# An antibody Fv against a DUF4404 family protein from Oxalobacter

An arginine stood out on one helix of the target, a DUF4404 family protein from Oxalobacter. In the starting complex, glutamates of the antibody Fv paired with its charge while a leucine lay against it. The structures and binding effects described here, however reasonable, were computed and not measured.

Target sequence: MICFNEKGDVRMQKIKDKLDQIQTHLSSTQGLDPALKQEYRELDDNIRKMMAVKNENAASDLAIMDSDARRIAAKFEVKHPHVGGLIRQLADILQSMGV

Starting Fv: VH: QVQLVQSGAEVKKPGSSVKVSCKASGYTFSTLNAHWVRQAPGQGLEWMGEINLALDEIDYNQRFKGRVTITADESTSTAYMELSSLRSEDTAVYYCARRQLVGGGVETIWGQGTLVTVSS VL: DIVMTQTPLSLSVTPGQPASISCRSSQSLESRPFNNWLHWYLQKPGQSPQLLIYEISNRASGVPDRFSGSGSGTDFTLKISRVEAEDVGVYYCMQSYSVTSTFGQGTKLEIK

Modelled complex:
């Protein structure tokens, strides 16, 4: 059973929408390094898993995913600045969830 | 290291408005967020509202809804709180605060406070 | 609005003795996936408030380990294992669960 606070449902939807937006852009981006695409898919999966279960250490988990998102965003920004920017926006949302 | 610097003290007449600014200086890791909290003389803390640009959220304490407007300018890293239709009971110190994740933990940085005195 | 009720409202403690402050919310603050909505602040005399404990039990940077927080649901506790002179001030719990955040009334800690 998943319990949400008054802001939690809206914030969870913002994360899901951003993940979906990034997935859409990944599907339409040519010349994307398969290894880099896989790094993002692992991040996406980890975020969705975090959101699906009770999180006893929310700030720590969010900090790890924020850090991972920023690291992956920097790699994307080398050749795919738009996708990199979206991943950085995801990181900003994750950081804001913890506050 | 982030610091929040607020605008100076103000003396206001009942029925007027006040706009308090809160400028962040130094390096910030995240998109602008700001909470506004006030403290009447000898009283506790009262949350007024918040703005979070990363989440596109602006939320107000219902006790102030209609009188409080919170805005922000990301280009200058400045948040603003405007309180209208001032009353004597609005005399208080007004604080801004910014929360952020740093090193796996939460940090809250507070401005120095702005005294607003409402008197006839 | 969620009402946050602190007890006691005033506390006078001999240096070196423990102190405990209770905070009760008018409704449960439990949620998923995050259970991170209860925080403690300290306002020392003449200063802006400062974050002491976030997400029930995590000490903010620079906060001594004699401070600890605990609780769940509607009942939360801040403990100081050995009170020192620098601990004087007003302690507030605060919930960020609701769209409207609210503070407790405050607990003034003084040294006997």
């Amino acid at each position: 059973m998943i319990c949400f606070n008054e802001k939690g449902d809206v914030r969870m939807q913002k994360i899901k929408d951003k993940l979906d937006q990034i997935q859409t852009h990944l599907s339409s981006t040519q010349g994307l390094d398969p290894a880099l695409k896989q790094e993002y898919r692992e991040l996406d999966d980890n975020i969705r898993k975090m959101m699906a279960v009770k999180n006893e250490n929310a700030a720590s988990d969010l900090a790890i995913m924020d850090s991972d998102a920023r690291r992956i965003a920097a790699k994307f920004e080398v050749k795919h600045p738009h996708v990199g920017g979206l991943i950085r926006q995801l990181a900003d949302i994750l950081q804001s969830m913890g506050v | 290291q982030v610091q929040l610097v607020q605008s100076g003290a103000e003396v206001k007449k009942p029925g007027s408005s006040v706009k308090v600014s809160c400028k962040a200086s130094g390096y910030t890791f995240s998109t602008l967020n700001a909470h506004w909290v006030r403290q009447a003389p000898g009283q506790g803390l009262e949350w007024m509202g918040e703005i979070n640009l990363a989440l596109d959220e602006i939320d107000y304490n219902q006790r102030f809804k209609g009188r409080v407007t919170i805005t922000a300018d990301e280009s200058t890293s400045t948040a603003y709180m405007e309180l209208s239709s001032l009353r004597s009971e609005d005399t208080a110190v007004y604080y801004c605060a910014r929360r952020q994740l740093v090193g796996g933990g939460v940090e809250t940085i507070w401005g120095q406070g702005t005294l607003v005195t409402v008197s006839s | 609005d969620i009402v946050m009720t602190q007890t006691p409202l005033s506390l006078s403690v001999t240096p070196g003795q423990p102190a405990s402050i209770s905070c009760r919310s008018s409704q449960s603050l439990e949620s998923r996936p995050f259970n991170n909505w209860l925080h403690w602040y300290l306002q020392k005399p003449g200063q802006s408030p400062q974050l002491l404990i976030y997400e029930i039990s995590n000490r903010a940077s620079g906060v001594p380990d004699r401070f600890s927080g605990s609780g769940s649901g509607t009942d939360f506790t801040l403990k100081i294992s050995r009170v020192e002179a620098e601990d004087v001030g007003v302690y507030y719990c605060m919930q960020s669960y609701s769209v409207t955040s609210t503070f407790g009334q405050g607990t003034k800690l003084e040294i006997k």

That arginine was Arg11. Binder residues carry the label VH or VL, unlabelled residues belong to the target, and numbering is sequential along each chain rather than by an antibody scheme. Each round was compared with the reference, the best design up to that point.

Round 1. VH E57D rendered the binder less potent in predicted binding. VH Glu57 had rested against Arg11 and formed a salt bridge with it, whereas the variant could not be placed reliably. Since aspartate keeps the charge, its shorter reach was the likely problem.

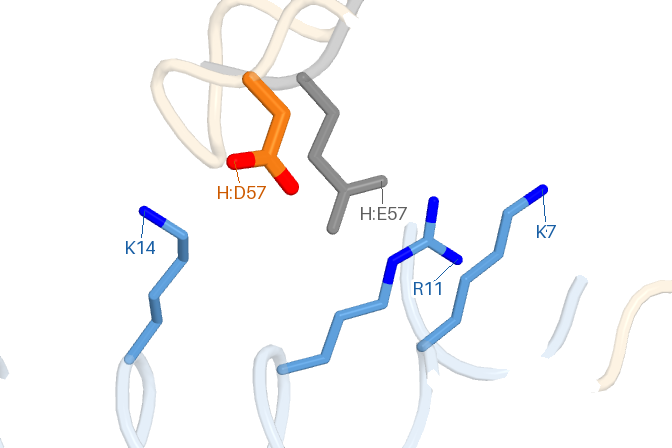
VH E57D near target Lys7, Arg11 and Lys14, with the old side chain in gray, the new one in orange and target residues in blue. Only one of the repeated predictions is pictured each time, with dashes for its possible hydrogen bonds; only those that persist from model to model count as bonds in the text.

Round 2. With VH F29K, predicted affinity stayed about level with the reference, and the swap was not kept. VH Phe29 in CDR-H1 had only grazed Arg70, Asp92 and Gln95. Lysine grazed Arg70 alone, while VH Leu101 gained packing on Gly98. So marginal a side chain probably had little to lose.

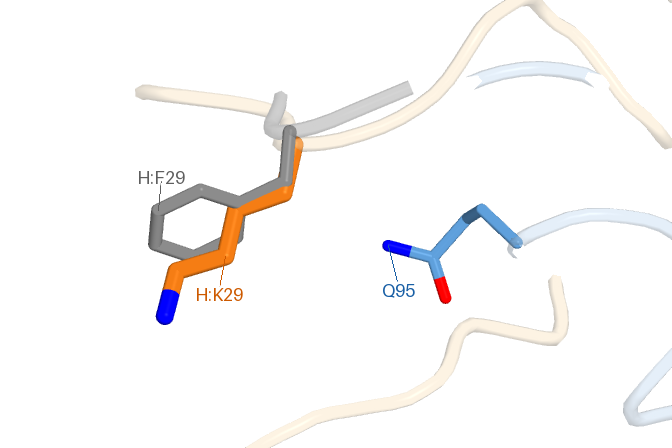
VH F29K beside target Gln95.

Round 3. When VH L101E was introduced, the computed verdict for binding was impairment. VH Leu101 in CDR-H3 had packed against Gln95 and hydrogen-bonded to it through the backbone. No dependable pose emerged for glutamate, whose charge may have been costly where a hydrocarbon had sat.

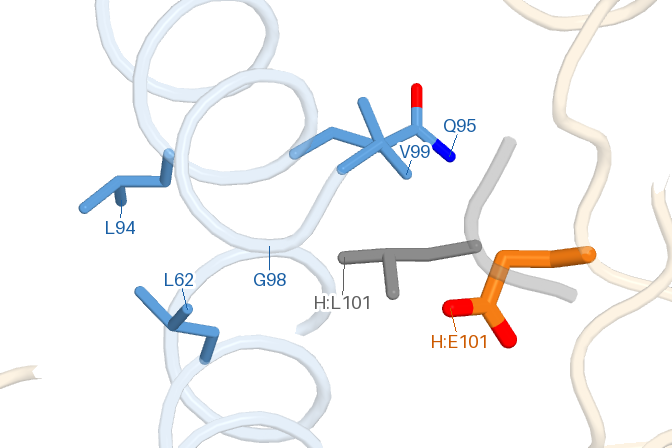
VH L101E laid onto the earlier design's pose, with target Leu62, Leu94 and Gln95.

Round 4. VH E50T and VH L55R together made the binder less potent in the prediction. In CDR-H2, VH Glu50 had formed salt bridges with Lys7 and Arg11, and VH Leu55 had covered Arg11, Ile93 and Ser96. The variant had no convincing pose. Removing an acid and adding a base plausibly disagreed with this positive patch, but neither swap was tested alone.

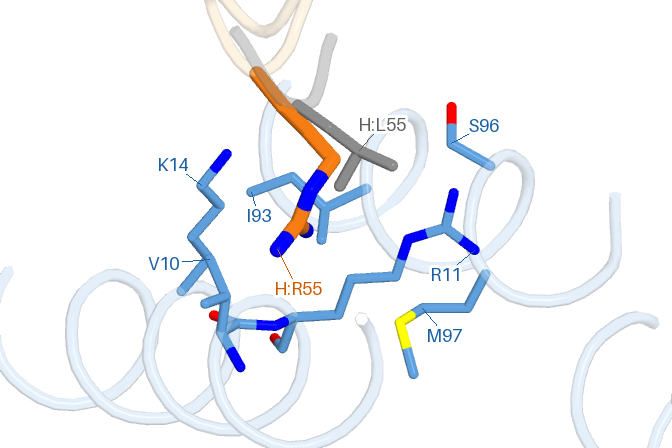
VH L55R laid onto the earlier design's pose, with target Arg11, Lys14, Ile93 and Ser96.

Round 5. With VH R99L, predicted affinity fell below that of the reference. VH Arg99 had lain against the target's C-terminal Val99 and hydrogen-bonded to its backbone. A leucine side chain can pack but cannot donate that bond, which may explain why the complex became uncertain.

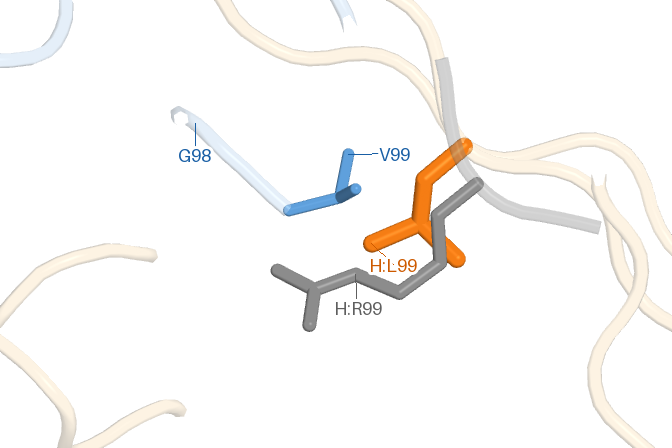
VH R99L beside target Gly98 and Val99.

Round 6. For VH Q100R, the modelled verdict was impaired binding. VH Gln100 in CDR-H3 had merely brushed the target's Val99, yet the variant lacked a trustworthy pose. That faint contact did not explain the loss.

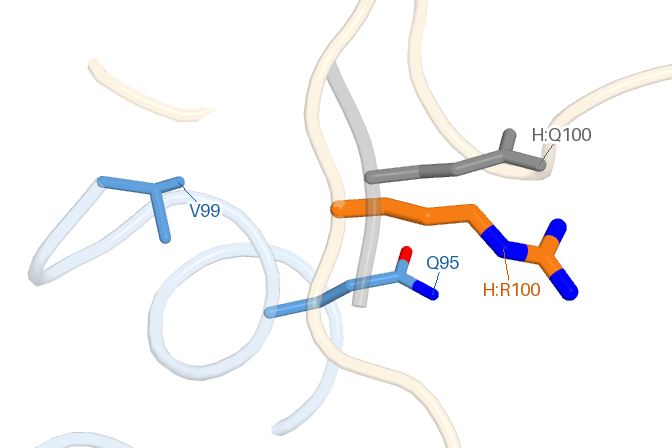
VH Q100R near target Gln95 and Val99.

Round 7. VL S31E and VL Y97L left the binder neither more nor less potent in predicted binding, and were set aside. VL Glu31 traded packing on Phe4 for packing on Glu6, bringing like charges together. VL Leu97 gave up the tyrosine's contacts with Asn5 for a backbone hydrogen bond with Lys7. Elsewhere, VL Val99 engaged Asn5 while VL Arg32 released Cys3, among other shifts that apparently balanced out.

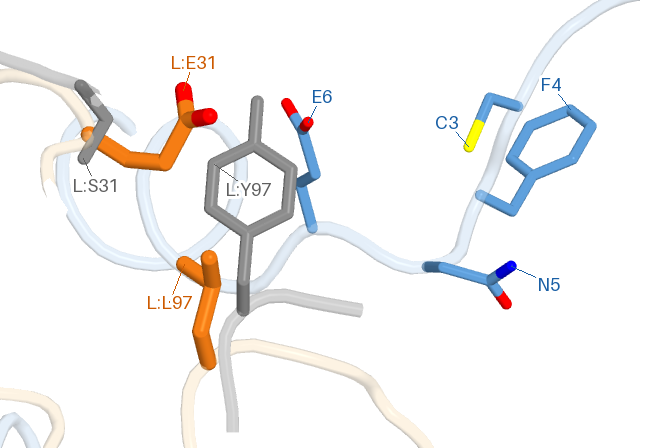
VL Y97L and VL S31E with target Cys3, Phe4, Asn5 and Glu6.

Round 8. With VH T31V, predicted affinity was roughly retained, and the starting design remained the reference. The hydrogen bond from VH Thr31 to Asp92 became a packing contact from the similarly sized valine, suggesting that the hydroxyl had contributed little.

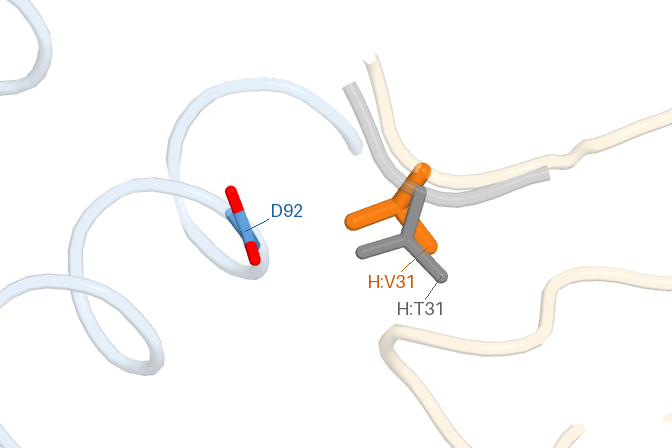
VH T31V beside target Asp92.

Round 9. When VH L101V was introduced, the prediction for binding was impairment. The leucine's contacts with Gln95 gave way to a complex with no settled geometry. Hydrophobicity alone seemed insufficient, perhaps because valine is shorter and branches closer to the backbone.

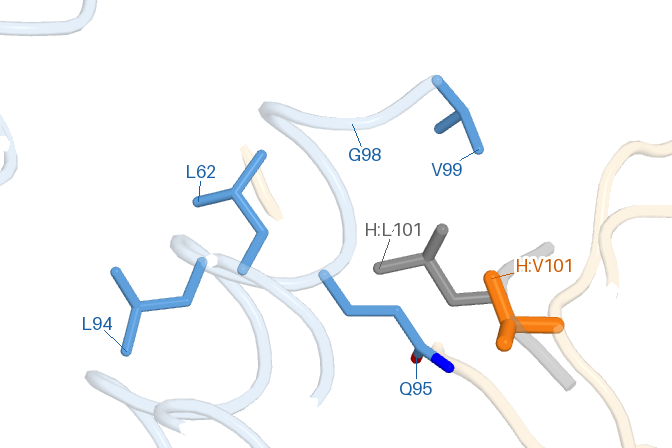
VH L101V laid onto the earlier design's pose, with target Leu62, Gln95 and Gly98.

Round 10. VL P33A and VL W37R rendered the binder far more potent in predicted binding, and this variant became the reference. VL Pro33 in CDR-L1 had contacted Phe4, Met12, Met51 and Asn55, whereas alanine sat against Gly8. In the framework, VL Trp37 had leaned on Asn5. Arginine instead packed along Lys7 and hydrogen-bonded to the backbone of Met97, despite the nearby positive charge of Arg11.

The changes spread across the interface. VL Arg32 gained a salt bridge with Asp9, VH Leu101 reached Ala63, and VH Gly104 bonded to the backbone of Ser60, while hydrogen bonds to Asp92 and Gln95 were lost. The Fv appeared to have reseated itself, though neither swap could be credited separately.

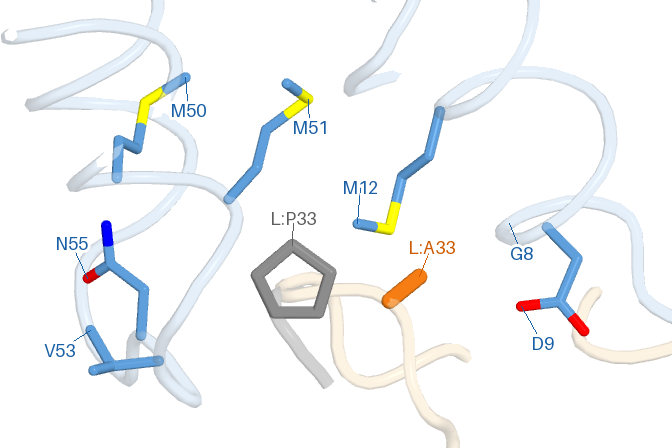
VL P33A with target Gly8, Asp9, Met12, Met51 and Asn55.

Round 11. With VH N52V, predicted affinity improved over the reference, and the swap was carried forward. VH Asn52 had scarcely met Arg11, Ser96 and Val99. Valine packed against the target's Val99, as VH Asn33 and VH His35 now did too, and VH Leu55 gained packing on Lys14. Enclosing the terminal valine probably outweighed the loss of the Ala63 contact and of backbone bonds to Ser60 and Asn55.

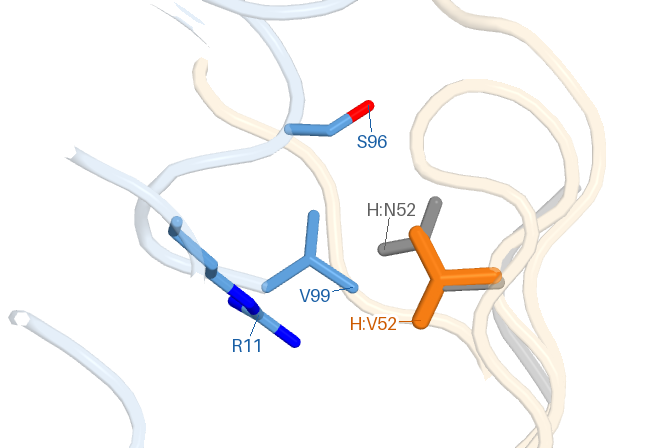
VH N52V with target Arg11, Ser96 and Val99.

Round 12. For VL E55K, the computed verdict was impaired binding. VL Glu55 in CDR-L2 had by now only skimmed Ala58, and lysine likewise skimmed Glu56 and Asn57. The cost may have been indirect, since VL Glu30 lost its salt bridge with Lys54, although VL Phe34 gained contact with Glu56.

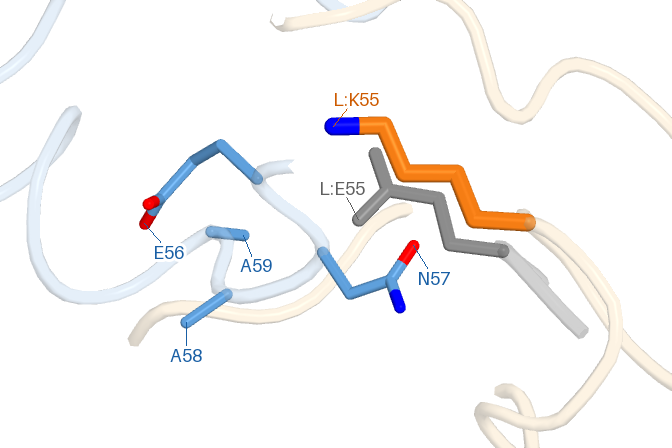
VL E55K near target Glu56, Asn57, Ala58 and Ala59.

Round 13. VH T31F made the binder less potent in the prediction. VH Thr31 had lightly touched Asp92 and Ser96 in this reference. Phenylalanine packed against Asp92, but VH Leu55 lost its packing on Lys14 and VL Arg37 neared the like charge of Lys7. As valine had been tolerated earlier, bulk was a likelier cause than loss of the hydroxyl.

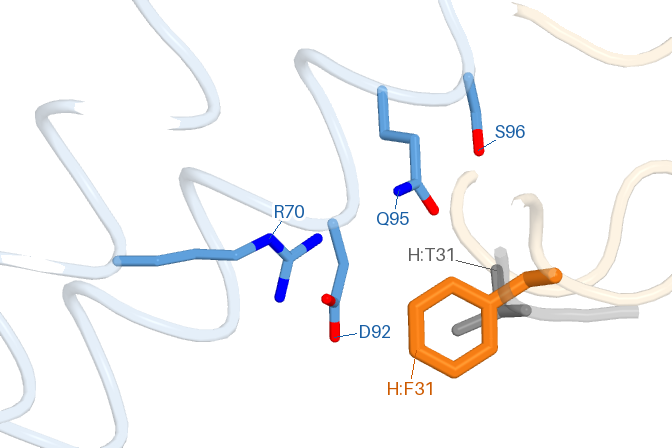
VH T31F with target Arg70, Asp92, Gln95 and Ser96.

Round 14. With VH D56P, predicted affinity held near that of the reference, and the swap was not adopted. VH Asp56 had hardly reached Lys14, to which proline made a backbone hydrogen bond. The Ala63 and Ser60 contacts returned and VL Ser101 bonded to Lys7, but VL Phe34 left Met50. The added contacts brought no evident net benefit.

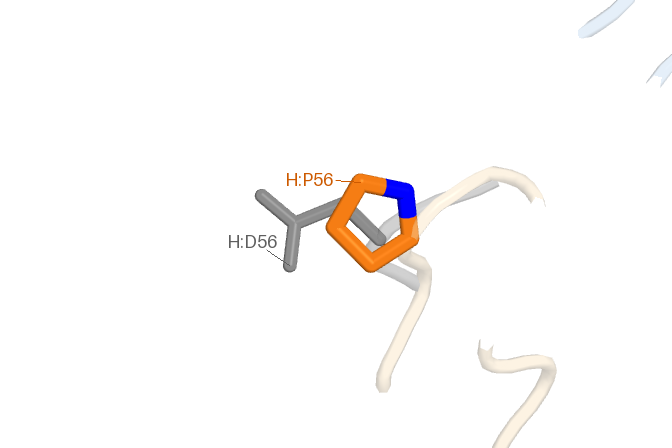
VH D56P, with no target residue close enough to be drawn.

Round 15. When VH V106I was introduced, the modelled verdict for binding was improvement, and the variant became the reference. VH Val106 in CDR-H3 had made no steady contact, but isoleucine, one carbon larger, reached Gly98. VH Leu101 regained Ala63, and backbone bonds returned between VH Gly104 and Ser60 and between VL Phe34 and Asn55. The extra carbon plausibly filled a gap and steadied the loop.

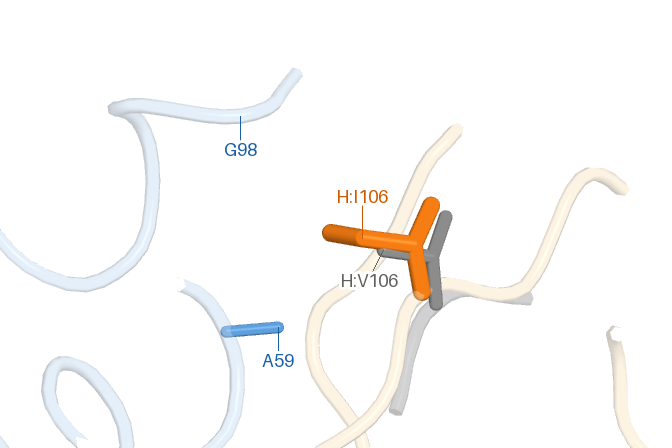
VH V106I with target Ala59 and Gly98.

Round 16. VH L101Y rendered the binder less potent in computed binding. VH Leu101 had nestled among Ala59, Leu62, Ala63 and Gln95. Tyrosine kept Ala59 and Gln95 and hydrogen-bonded to the backbone of Gly98, but lost Leu62 and Ala63. Taken with the glutamate and valine results, this suggested a site suited to leucine's shape as well as its nonpolar character.

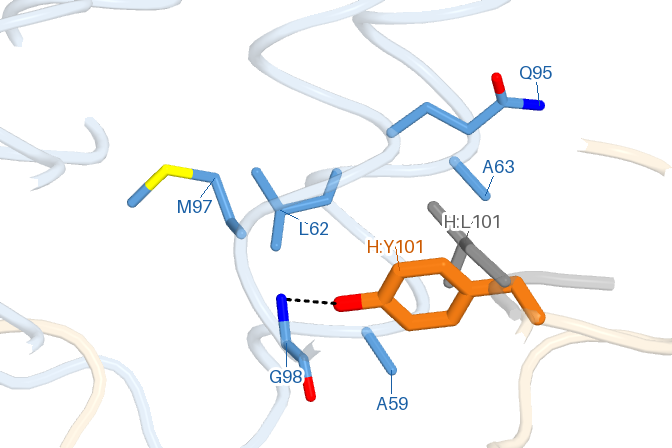
VH L101Y with target Ala59, Leu62, Ala63, Gln95 and Gly98.

Round 17. With VH L55Q and VL A33L, predicted affinity diminished against the reference. VH Gln55 hydrogen-bonded to Ser96 and the backbone of Ile93, but lost the leucine's packing on both and on Lys14. VL Leu33 kept the alanine's contact with Met12 but not with Gly8. VH Glu57 gained salt bridges with Lys7 and Lys14, while contacts with Met50, Ala59 and Ser60 disappeared. Polar gains seemingly failed to repay lost packing, though the swaps could not be judged separately.

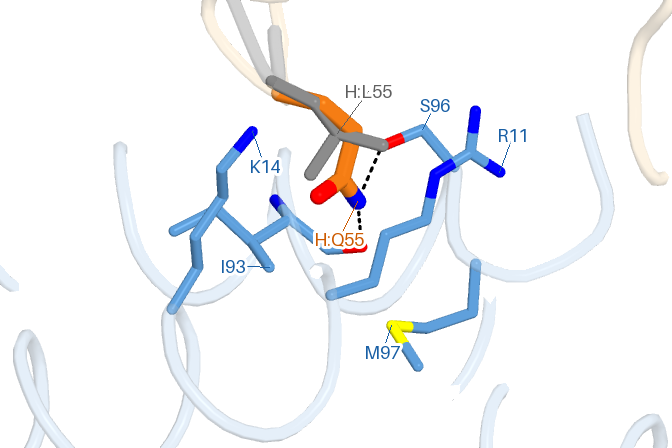
VH L55Q with target Arg11, Lys14, Ile93 and Ser96.

Round 18. For VH H35F, the predicted verdict was impaired binding, and the reference stood. VH His35 had pressed against the target's Val99, whereas phenylalanine made no lasting contact. VH Leu101 also lost Gln95, and VL Asn58 lost its bond to the backbone of Glu56. The larger, nonpolar ring may have disturbed the fit around the terminal valine.

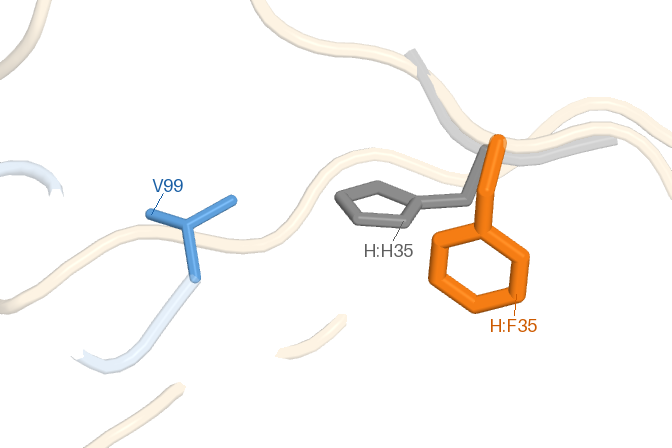
VH H35F beside target Val99.

The best design was that of round 15, carrying VH N52V, VH V106I, VL P33A and VL W37R. It was predicted to bind far better than the starting Fv, with a confidently modelled interface.

Final Fv: VH: QVQLVQSGAEVKKPGSSVKVSCKASGYTFSTLNAHWVRQAPGQGLEWMGEIVLALDEIDYNQRFKGRVTITADESTSTAYMELSSLRSEDTAVYYCARRQLVGGGIETIWGQGTLVTVSS VL: DIVMTQTPLSLSVTPGQPASISCRSSQSLESRAFNNRLHWYLQKPGQSPQLLIYEISNRASGVPDRFSGSGSGTDFTLKISRVEAEDVGVYYCMQSYSVTSTFGQGTKLEIK

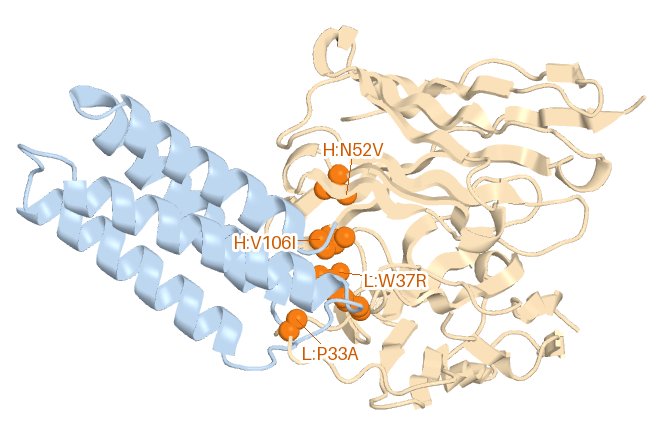
The whole final complex, with the target in pale blue, the binder in pale orange and side chains that differ from the start as orange spheres.

The predictions favored acids facing the target's Lys7 and Arg11, supplied by VH Glu50 and VH Glu57, with VH Leu55 packed alongside. At the target's C-terminus they favored a close enclosure: VH Asn33, VH His35 and VH Val52 around Val99, VH Ile106 against Gly98, and VH Arg99 and VL Arg37 donating hydrogen bonds to the backbone. The helical surface around Leu62 and Gln95 suited VH Leu101, while the small VL Ala33 sat against Gly8 and the aromatic VL Phe34 covered the methionine-rich patch.

The predictions disfavored shortening VH Glu57, replacing VH Arg99 with leucine, and placing phenylalanine at VH 31 or VH 35. They also disfavored positive charge at VH 100 or VL 55, and every replacement tried for VH Leu101. New hydrogen bonds did not reliably raise predicted affinity, and the clearest single gains came from modest aliphatic side chains fitted against the target's last residues.